The target is NuoE, a subunit of bacterial NADH-quinone oxidoreductase: MCNCGEKVQDMRYVTLDKMLDKYRDTNGKIIPALQETQDIFGYIPEDAIKMIASTLKIPSSEVYGVVTFYGQFHLQVRGKNIIRVCTGTACHVQGGGKILESINKTLGLAGGNMTTEDLLFTVEPVACLGACGMAPVIMVNEDAYGRVSPDDVPEILARYREKDGEEKCIA

The starting design is an 84-residue minibinder: GSEEEEYEELDDILWEAYYAHEEIMREIESGERDSRRKRRLKRRYERIMRRLDRLKEKYKDSKNRKLLRNMYKNFKENEAYFRQ

A model of the two together, with the target as the first chain:
């Protein structure tokens, strides 16, 4: 029986709590804790910062400072699928701006919002993806798509919507 | 094991660089011009940069290579304070 309409606890915090068990009785290291947290959530939520700080016996402000200082850890909620789109000058002349516009339109993103409300996608404009010879290029997670037209975008992104939604409801 | 040793070194330099950066930022915010403190911080900055360089080479094939490069890049930005 599927209970999709009832209140659902975020099981990622249960996973985090279990992961942090290995640090509770030791002098745990902040880097592995943050890396595993980011693997679980895709970013470092504020509540996860509090759990890490409590587990490692350090002030949460210092955990926050580390996350913000080193650039590899993300404080912002990020969607399950990360879309990287090249907006550098070379890609722009080949239509990269129109690809970004199509992505935002397809996902319903406006006003500088970069993550969909259902947390399925985050759009990350980048200056260069390193594949300008295949421009316009987008990446979804690790999947590269070259010579993309604006009309290709809805079909490409639909692949990631159906897979994720299906997995959530079947259980 | 050697992975545990790697994370000990990485955590140690991570905290050392973080606290040095915080002190540099406090000096910038204070607006005070204390040349003795600035020279002390510059020596600390240079020591940390050399240590980051060594760790980047030591762990160039590690899964933590990107983290070390990010630590180096971000900490190096404090150089602007010492060029004034």
């Amino acid at each position: 029986m599927c209970n999709c309409g009832e209140k659902v606890q975020d099981m990622r915090y249960v996973t985090l709590d279990k992961m942090l068990d290995k640090y509770r009785d030791t002098n745990g290291k902040i880097i592995p804790a943050l890396q595993e947290t980011q693997d679980i959530f895709g970013y470092i939520p504020e509540d996860a910062i509090k759990m890490i700080a409590s587990t490692l016996k350090i002030p949460s402000s210092e955990v926050y400072g580390v996350v913000t200082f080193y650039g590899q850890f993300h404080l912002q909620v990020r969607g399950k699928n990360i879309i990287r789109v090249c907006t550098g000058t070379a890609c722009h002349v080949q239509g990269g701006g129109k690809i970004l516009e199509s992505i935002n339109k397809t996902l319903g993103l406006a006003g500088g919002n970069m993550t969909t409300e259902d947390l399925l996608f985050t759009v990350e404009p980048v200056a260069c993806l390193g594949a300008c010879g295949m421009a316009p290029v987008i990446m979804v997670n690790e999947d590269a798509y070259g010579r993309v037209s604006p009309d290709d975008v809805p079909e490409i992104l639909a692949r990631y919507r159906e897979k994720d939604g299906e997995e959530k409801c079947i259980a | 094991g050697s992975e545990e040793e790697e994370y000990e070194e990485l955590d140690d330099i991570l905290w050392e660089a973080y606290y040095a950066h915080e002190e540099i930022m406090r000096e910038i915010e204070s607006g005070e011009r204390d040349s003795r403190r600035k020279r002390r911080l510059k020596r600390r900055y240079e020591r940390i940069m050399r240590r980051l360089d060594r760790l980047k080479e030591k762990y160039k094939d590690s899964k933590n290579r990107k983290l070390l490069r990010n630590m180096y890049k971000n900490f190096k930005e404090n150089e602007a304070y010492f060029r004034q």

The site is largely helical. Target I30, I31, V66 and F69, with I58 and Y70 from loops, form a hydrophobic surface bordered by Q35, E62 and Q72. The binder's first helix lays Y7, D11, L14, W15, Y18, Y19 and H21 along it. Binder N64 reaches in from a loop, and L67, M71, N74 and F75 from the third helix.

All structures and substitution effects here are inferred from computed models, not measured. Each candidate is built on the best design so far and compared with it, and its substitutions are kept only if it comes out ahead.

## Candidate 1

L67I + M71L + N74M is predicted to weaken binding. In the binder's third helix, I67 keeps target I31 but loses Q72, and L71 shifts from target Y70 to F69. M74 touches target Y70 but cannot reproduce asparagine's hydrogen bonds to the backbone of target F69 and Y70. Binder L14, Y18 and N64 also lose hydrogen bonds, suggesting that added hydrophobic contact does not repay the polar losses.

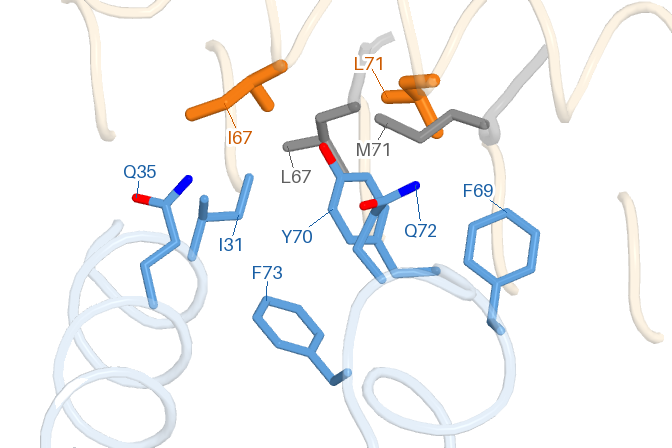
L67I and M71L near target I31, F69, Y70 and Q72, with old side chains gray, new ones orange and target residues blue. Each close-up shows one of several predicted models, with close polar atoms joined by dashes; the discussion ignores those that don't recur across predictions.

## Candidate 2

D11S + L67N + F75N is strongly disfavored by the calculation. The binder can no longer be placed reliably. Serine removes the carboxylate that hydrogen-bonds to the backbone of target I30 and I31, while the asparagines replace hydrophobic side chains against target I31 and F69. Any of these changes could be responsible.

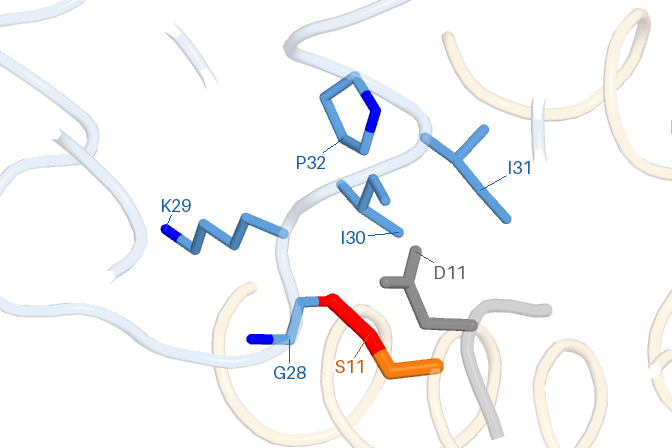
D11S beside target K29, I30 and I31.

## Candidate 3

With Y18H, predicted affinity decreases. The binder's tyrosine covers target G65, V66, F69 and Y70, whereas the smaller, more polar histidine only grazes target E62 and Y70. Binder F75 leaves target F69, and contacts appear with target H92, A127 and C128. The larger ring probably helps seat the binder.

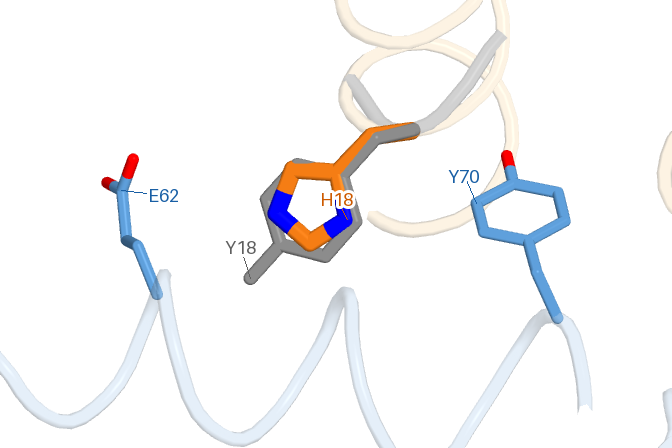
Y18H with target E62 and Y70.

## Candidate 4

L10V + Y19A + H21N comes out far behind in the prediction. No dependable binding arrangement emerges. Binder L10 only brushes target I31, so the likelier costs are Y19's hydrogen bond to target E62 and H21's ring contact with target F69, though the effects cannot be separated.

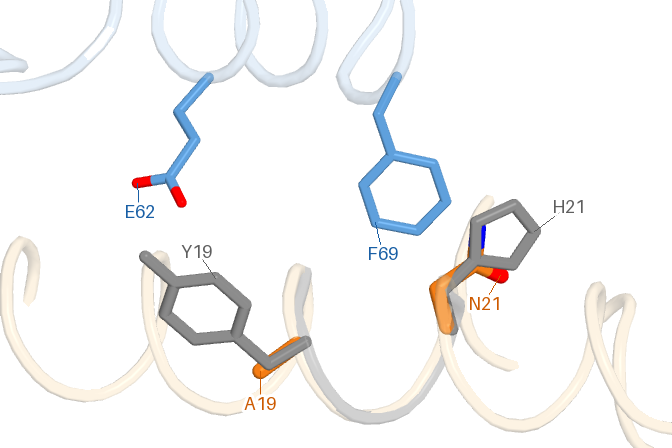
Y19A and H21N near target E62 and F69.

## Candidate 5

For A17L + Y19Q + L67V, the predicted effect is strongly negative. The binder's position becomes uncertain. Leucine may crowd target F69 and Y70, which binder A17 just reaches. Glutamine takes a ring away from target E62, and valine shortens the side chain that meets target I31 and Q72.

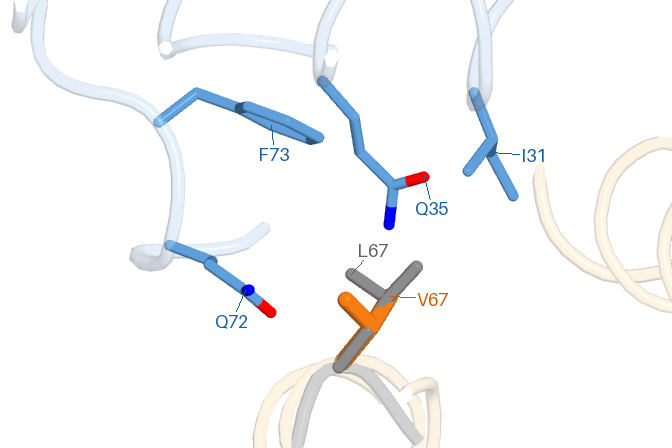
L67V near target I31 and Q72.

## Candidate 6

D11Y is predicted to weaken binding sharply. This substitution alone leaves the complex poorly defined. The binder's aspartate accepts hydrogen bonds from the backbone of target I30 and I31, at the start of a helix. Exposed amide groups in such places suit a carboxylate, and a bulky, neutral ring is probably a poor replacement.

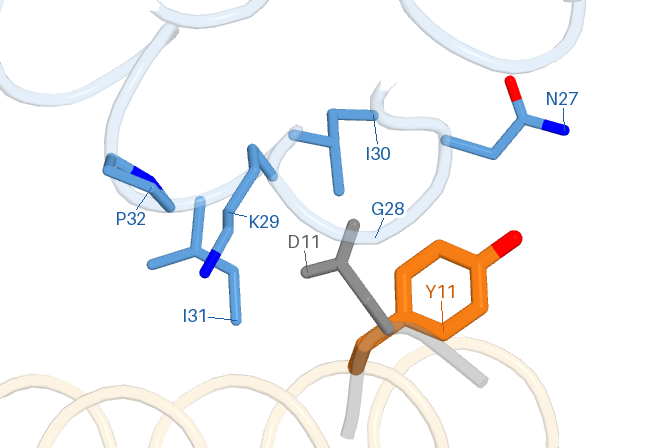
D11Y next to target G28, K29, I30 and I31.

## Candidate 7

Predicted affinity decreases steeply with W15R. The binder's tryptophan spans target I30, I58, E62 and V66. Arginine keeps only E62, forming a salt bridge with it, and binder Y18 loses target V66. An exposed charge pair apparently cannot make up for uncovering this hydrophobic patch.

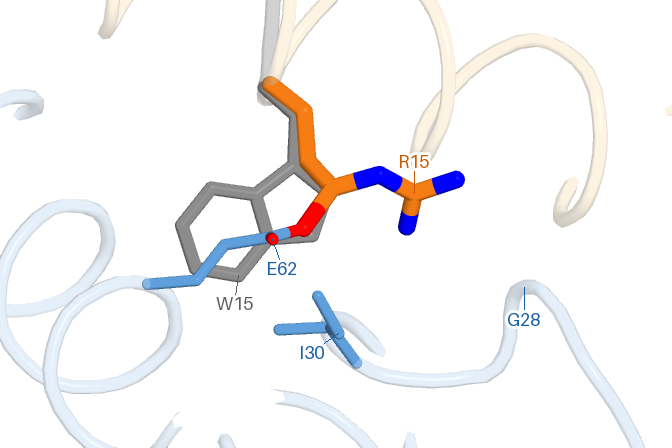
W15R with target I30 and E62.

## Candidate 8

The calculation heavily disfavors Y19N + H21R + N64S. It finds no trustworthy placement for the binder. Rings facing target E62 and F69 give way to nonaromatic, polar side chains, and serine may be too short to retain binder N64's hydrogen bond to target Q35. The individual costs remain unresolved.

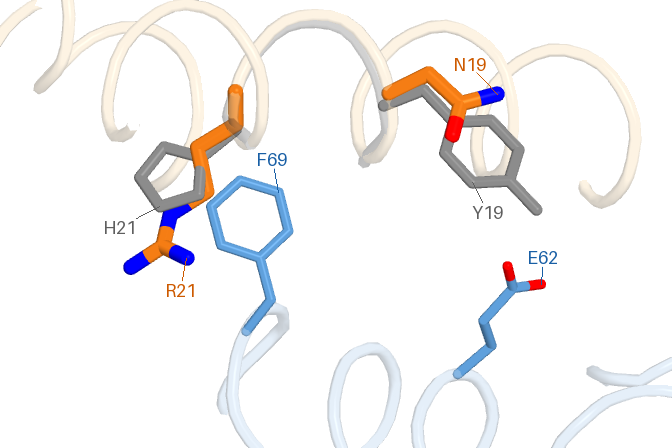
Y19N and H21R beside target E62 and F69.

## Candidate 9

D11I falls far behind in the prediction. Again the binder has no well-defined position. Isoleucine might seem a natural neighbor for target I30 and I31, but its side chain cannot accept hydrogen bonds from their backbone. With the tyrosine result, this suggests that binder position 11 serves a mainly polar role.

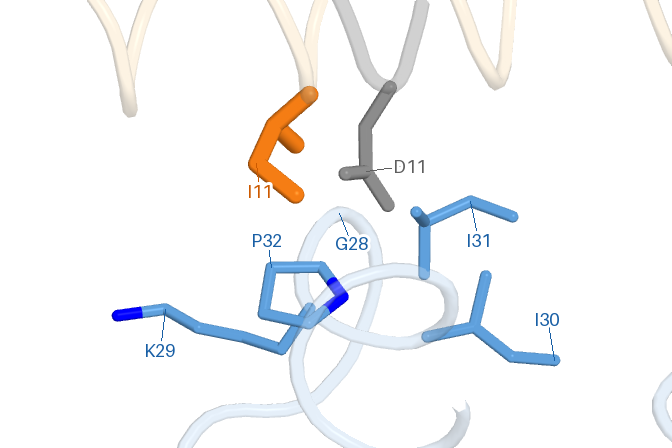
D11I near target K29, I30 and I31.

## Candidate 10

N70M leaves predicted affinity essentially unchanged. The binder's asparagine skims target Y70, G71 and Q72, and methionine rests more fully against the latter two. Extra contact with this polar loop seems to be worth little, and asparagine stays.

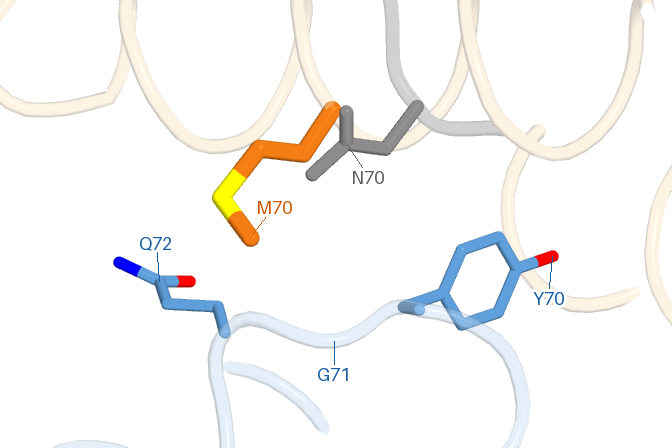
N70M alongside target Y70, G71 and Q72.

## Candidate 11

The predicted effect of D11E + Y19W + F75W is negative. Binder E11 preserves the hydrogen bonds to the backbone of target I30 and I31. W19 still touches target E62 but no longer hydrogen-bonds to it, and W75 makes no lasting contact where phenylalanine met target F69. Binder Y18 and N74 also lose hydrogen bonds to target Y70. The larger rings are plausible causes, though neither is tested alone.

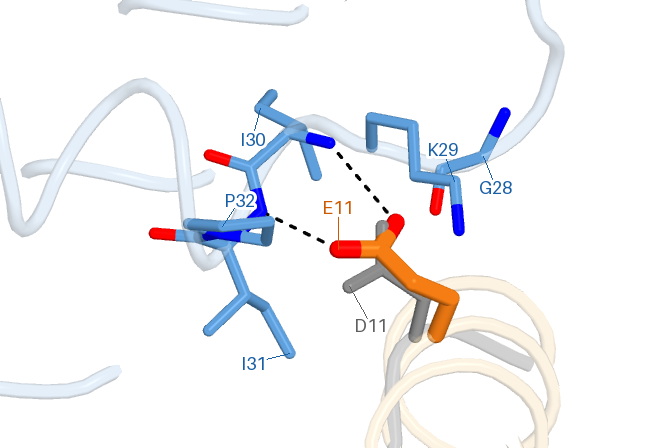
D11E with target G28, K29, I30 and I31.

## Candidate 12

N74S is predicted to strengthen binding. The binder's asparagine hydrogen-bonds to the backbone of target F69 and Y70. Serine bonds to the backbone of target F69 and G71 instead, and also nestles against F69 and Y70. Its short side chain probably permits a closer fit while still offering a polar partner. This becomes the best design so far, and S74 is carried forward.

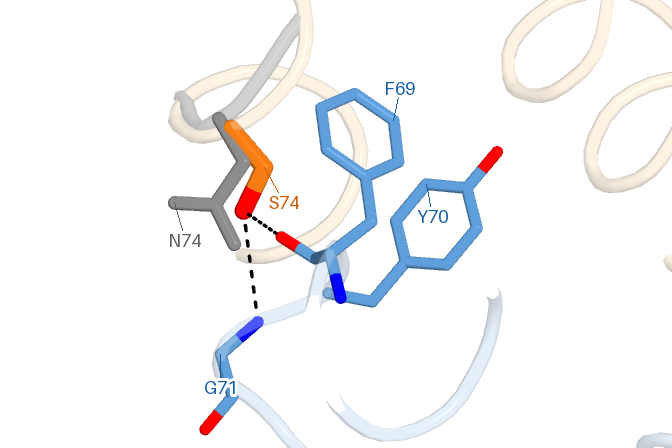
N74S beside target F69, Y70 and G71.

## Candidate 13

With S74F, predicted affinity decreases sharply. Phenylalanine touches target F69 and A127 but gives up serine's hydrogen bonds to the target backbone, and binder Y18 loses target V66. As with methionine earlier, a large nonpolar side chain seems ill suited to this stretch of backbone.

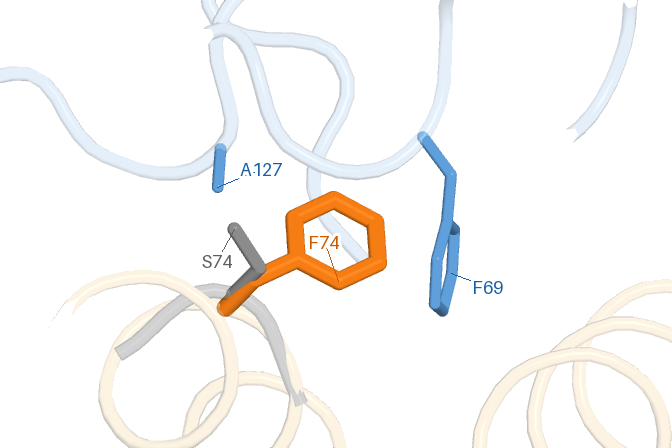
S74F with target F69 and A127.

## Candidate 14

F75L comes out behind in the prediction. The binder's phenylalanine lies against target F69, which leucine hardly reaches. Since tryptophan also lost this contact in candidate 11, the fit probably depends on size and shape as well as hydrophobicity.

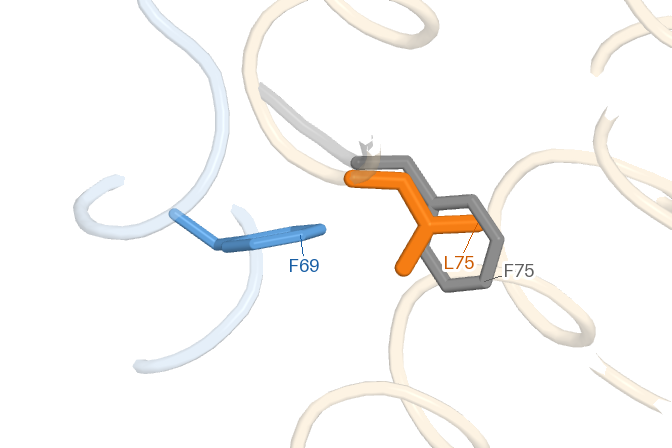
F75L next to target F69.

## Candidate 15

N78D is about neutral in the calculation. Both side chains sit at the fringe of the interface, in only glancing contact with target F69. The added charge finds no evident partner, and the binder keeps N78.

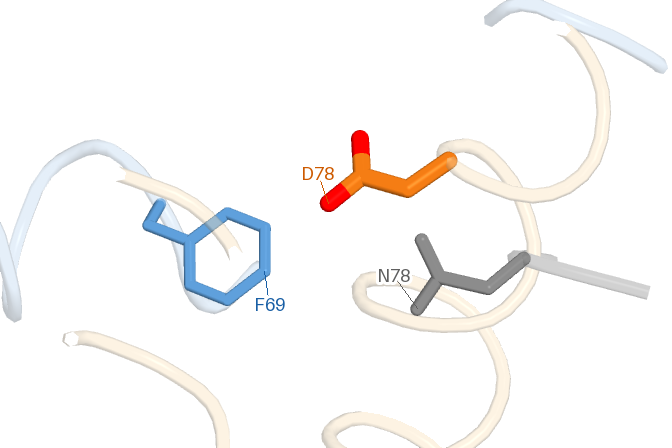
N78D near target F69.

## Candidate 16

D11N + L14E + M71Q is predicted to weaken binding greatly. The modelled complex becomes unreliable. Binder position 11 loses its charge, glutamate replaces a leucine set among target I30, I31, V66 and Y70, and glutamine puts a polar group against target Y70. Burying the new charge is likely costly, but all three changes may contribute.

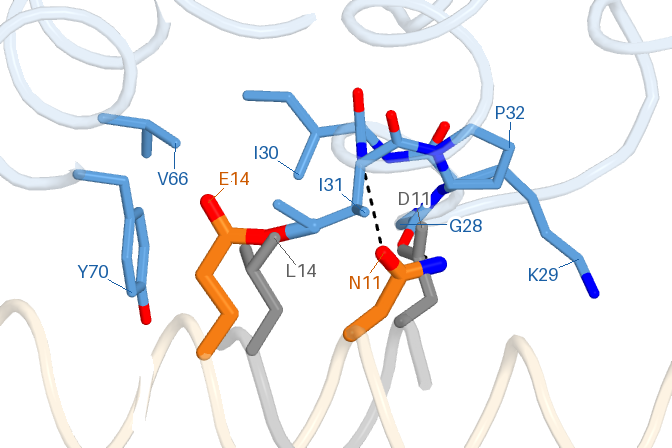
D11N and L14E among target I30, I31, V66 and Y70.

## Candidate 17

D11E + A17G + R83K is favored by the calculation. Binder E11 keeps the hydrogen bonds to the backbone of target I30 and I31, and its contact extends from target K29 to those residues as well, while binder L14 loses target I30. Binder G17, like alanine, scarcely meets target F69 and Y70, and position 83 stays clear of the target. The longer carboxylate side chain may fit better, but it is never tested alone and also appeared in the disfavored candidate 11. All three substitutions enter the best design so far.

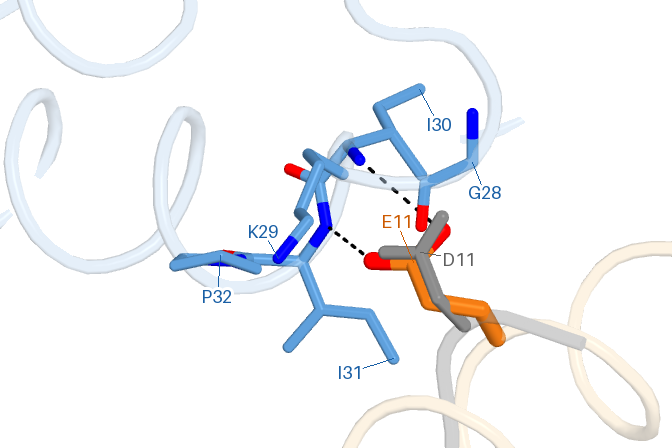
D11E against target K29, I30 and I31.

## Candidate 18

Y18A + L67K + N70G has a large negative predicted effect. The binder cannot be positioned with confidence. Alanine removes the ring covering target E62, G65, V66 and F69, and lysine brings a charge near target I31. Glycine eliminates binder N70's side chain, which in the best design so far hydrogen-bonds to target Q72. The histidine result makes the loss of binder Y18 a likely contributor.

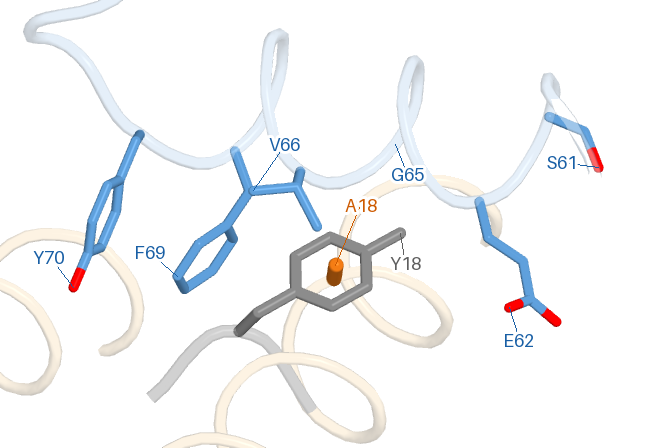
Y18A facing target E62, G65, V66 and F69.

## What the target wants

The best design overall is candidate 17, which carries D11E + A17G + N74S + R83K. It comes out far ahead of the start in the prediction, with a confidently modelled interface.

Its sequence is: GSEEEEYEELEDILWEGYYAHEEIMREIESGERDSRRKRRLKRRYERIMRRLDRLKEKYKDSKNRKLLRNMYKSFKENEAYFKQ

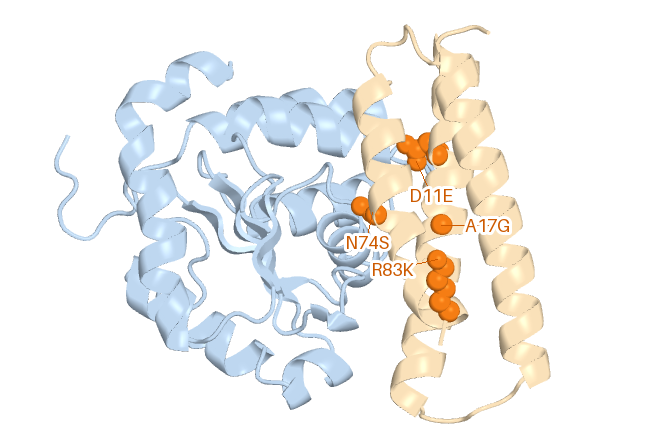
The final complex, with the target pale blue, the binder pale orange and side chains that differ from the start as orange spheres.

The predictions favor a hydrophobic core flanked by hydrogen bonds to the target backbone. Binder position 11 suits a carboxylate, aspartate or glutamate, facing the backbone of target I30 and I31. Position 74 suits a small polar side chain, with serine the best tried, against the backbone of target F69 and G71. Between them, binder W15 and Y18 supply broad rings over the surface around target V66, and binder F75 fits target F69.

Support is less direct for binder L14, Y19, H21, N64, L67 and M71, which change only in combinations, and binder Y7 is untested. The models suggest keeping positions 14, 67 and 71 hydrophobic, keeping a ring at 21, and preserving the hydrogen bonds from binder Y19 to target E62 and from binder Y7 and N64 to target Q35. Binder positions 70 and 78 tolerate the single substitutions tried, without gain.

The calculation disfavors replacing the backbone-binding side chains with large hydrophobic ones, shrinking the core rings, and trading hydrophobic coverage for a salt bridge.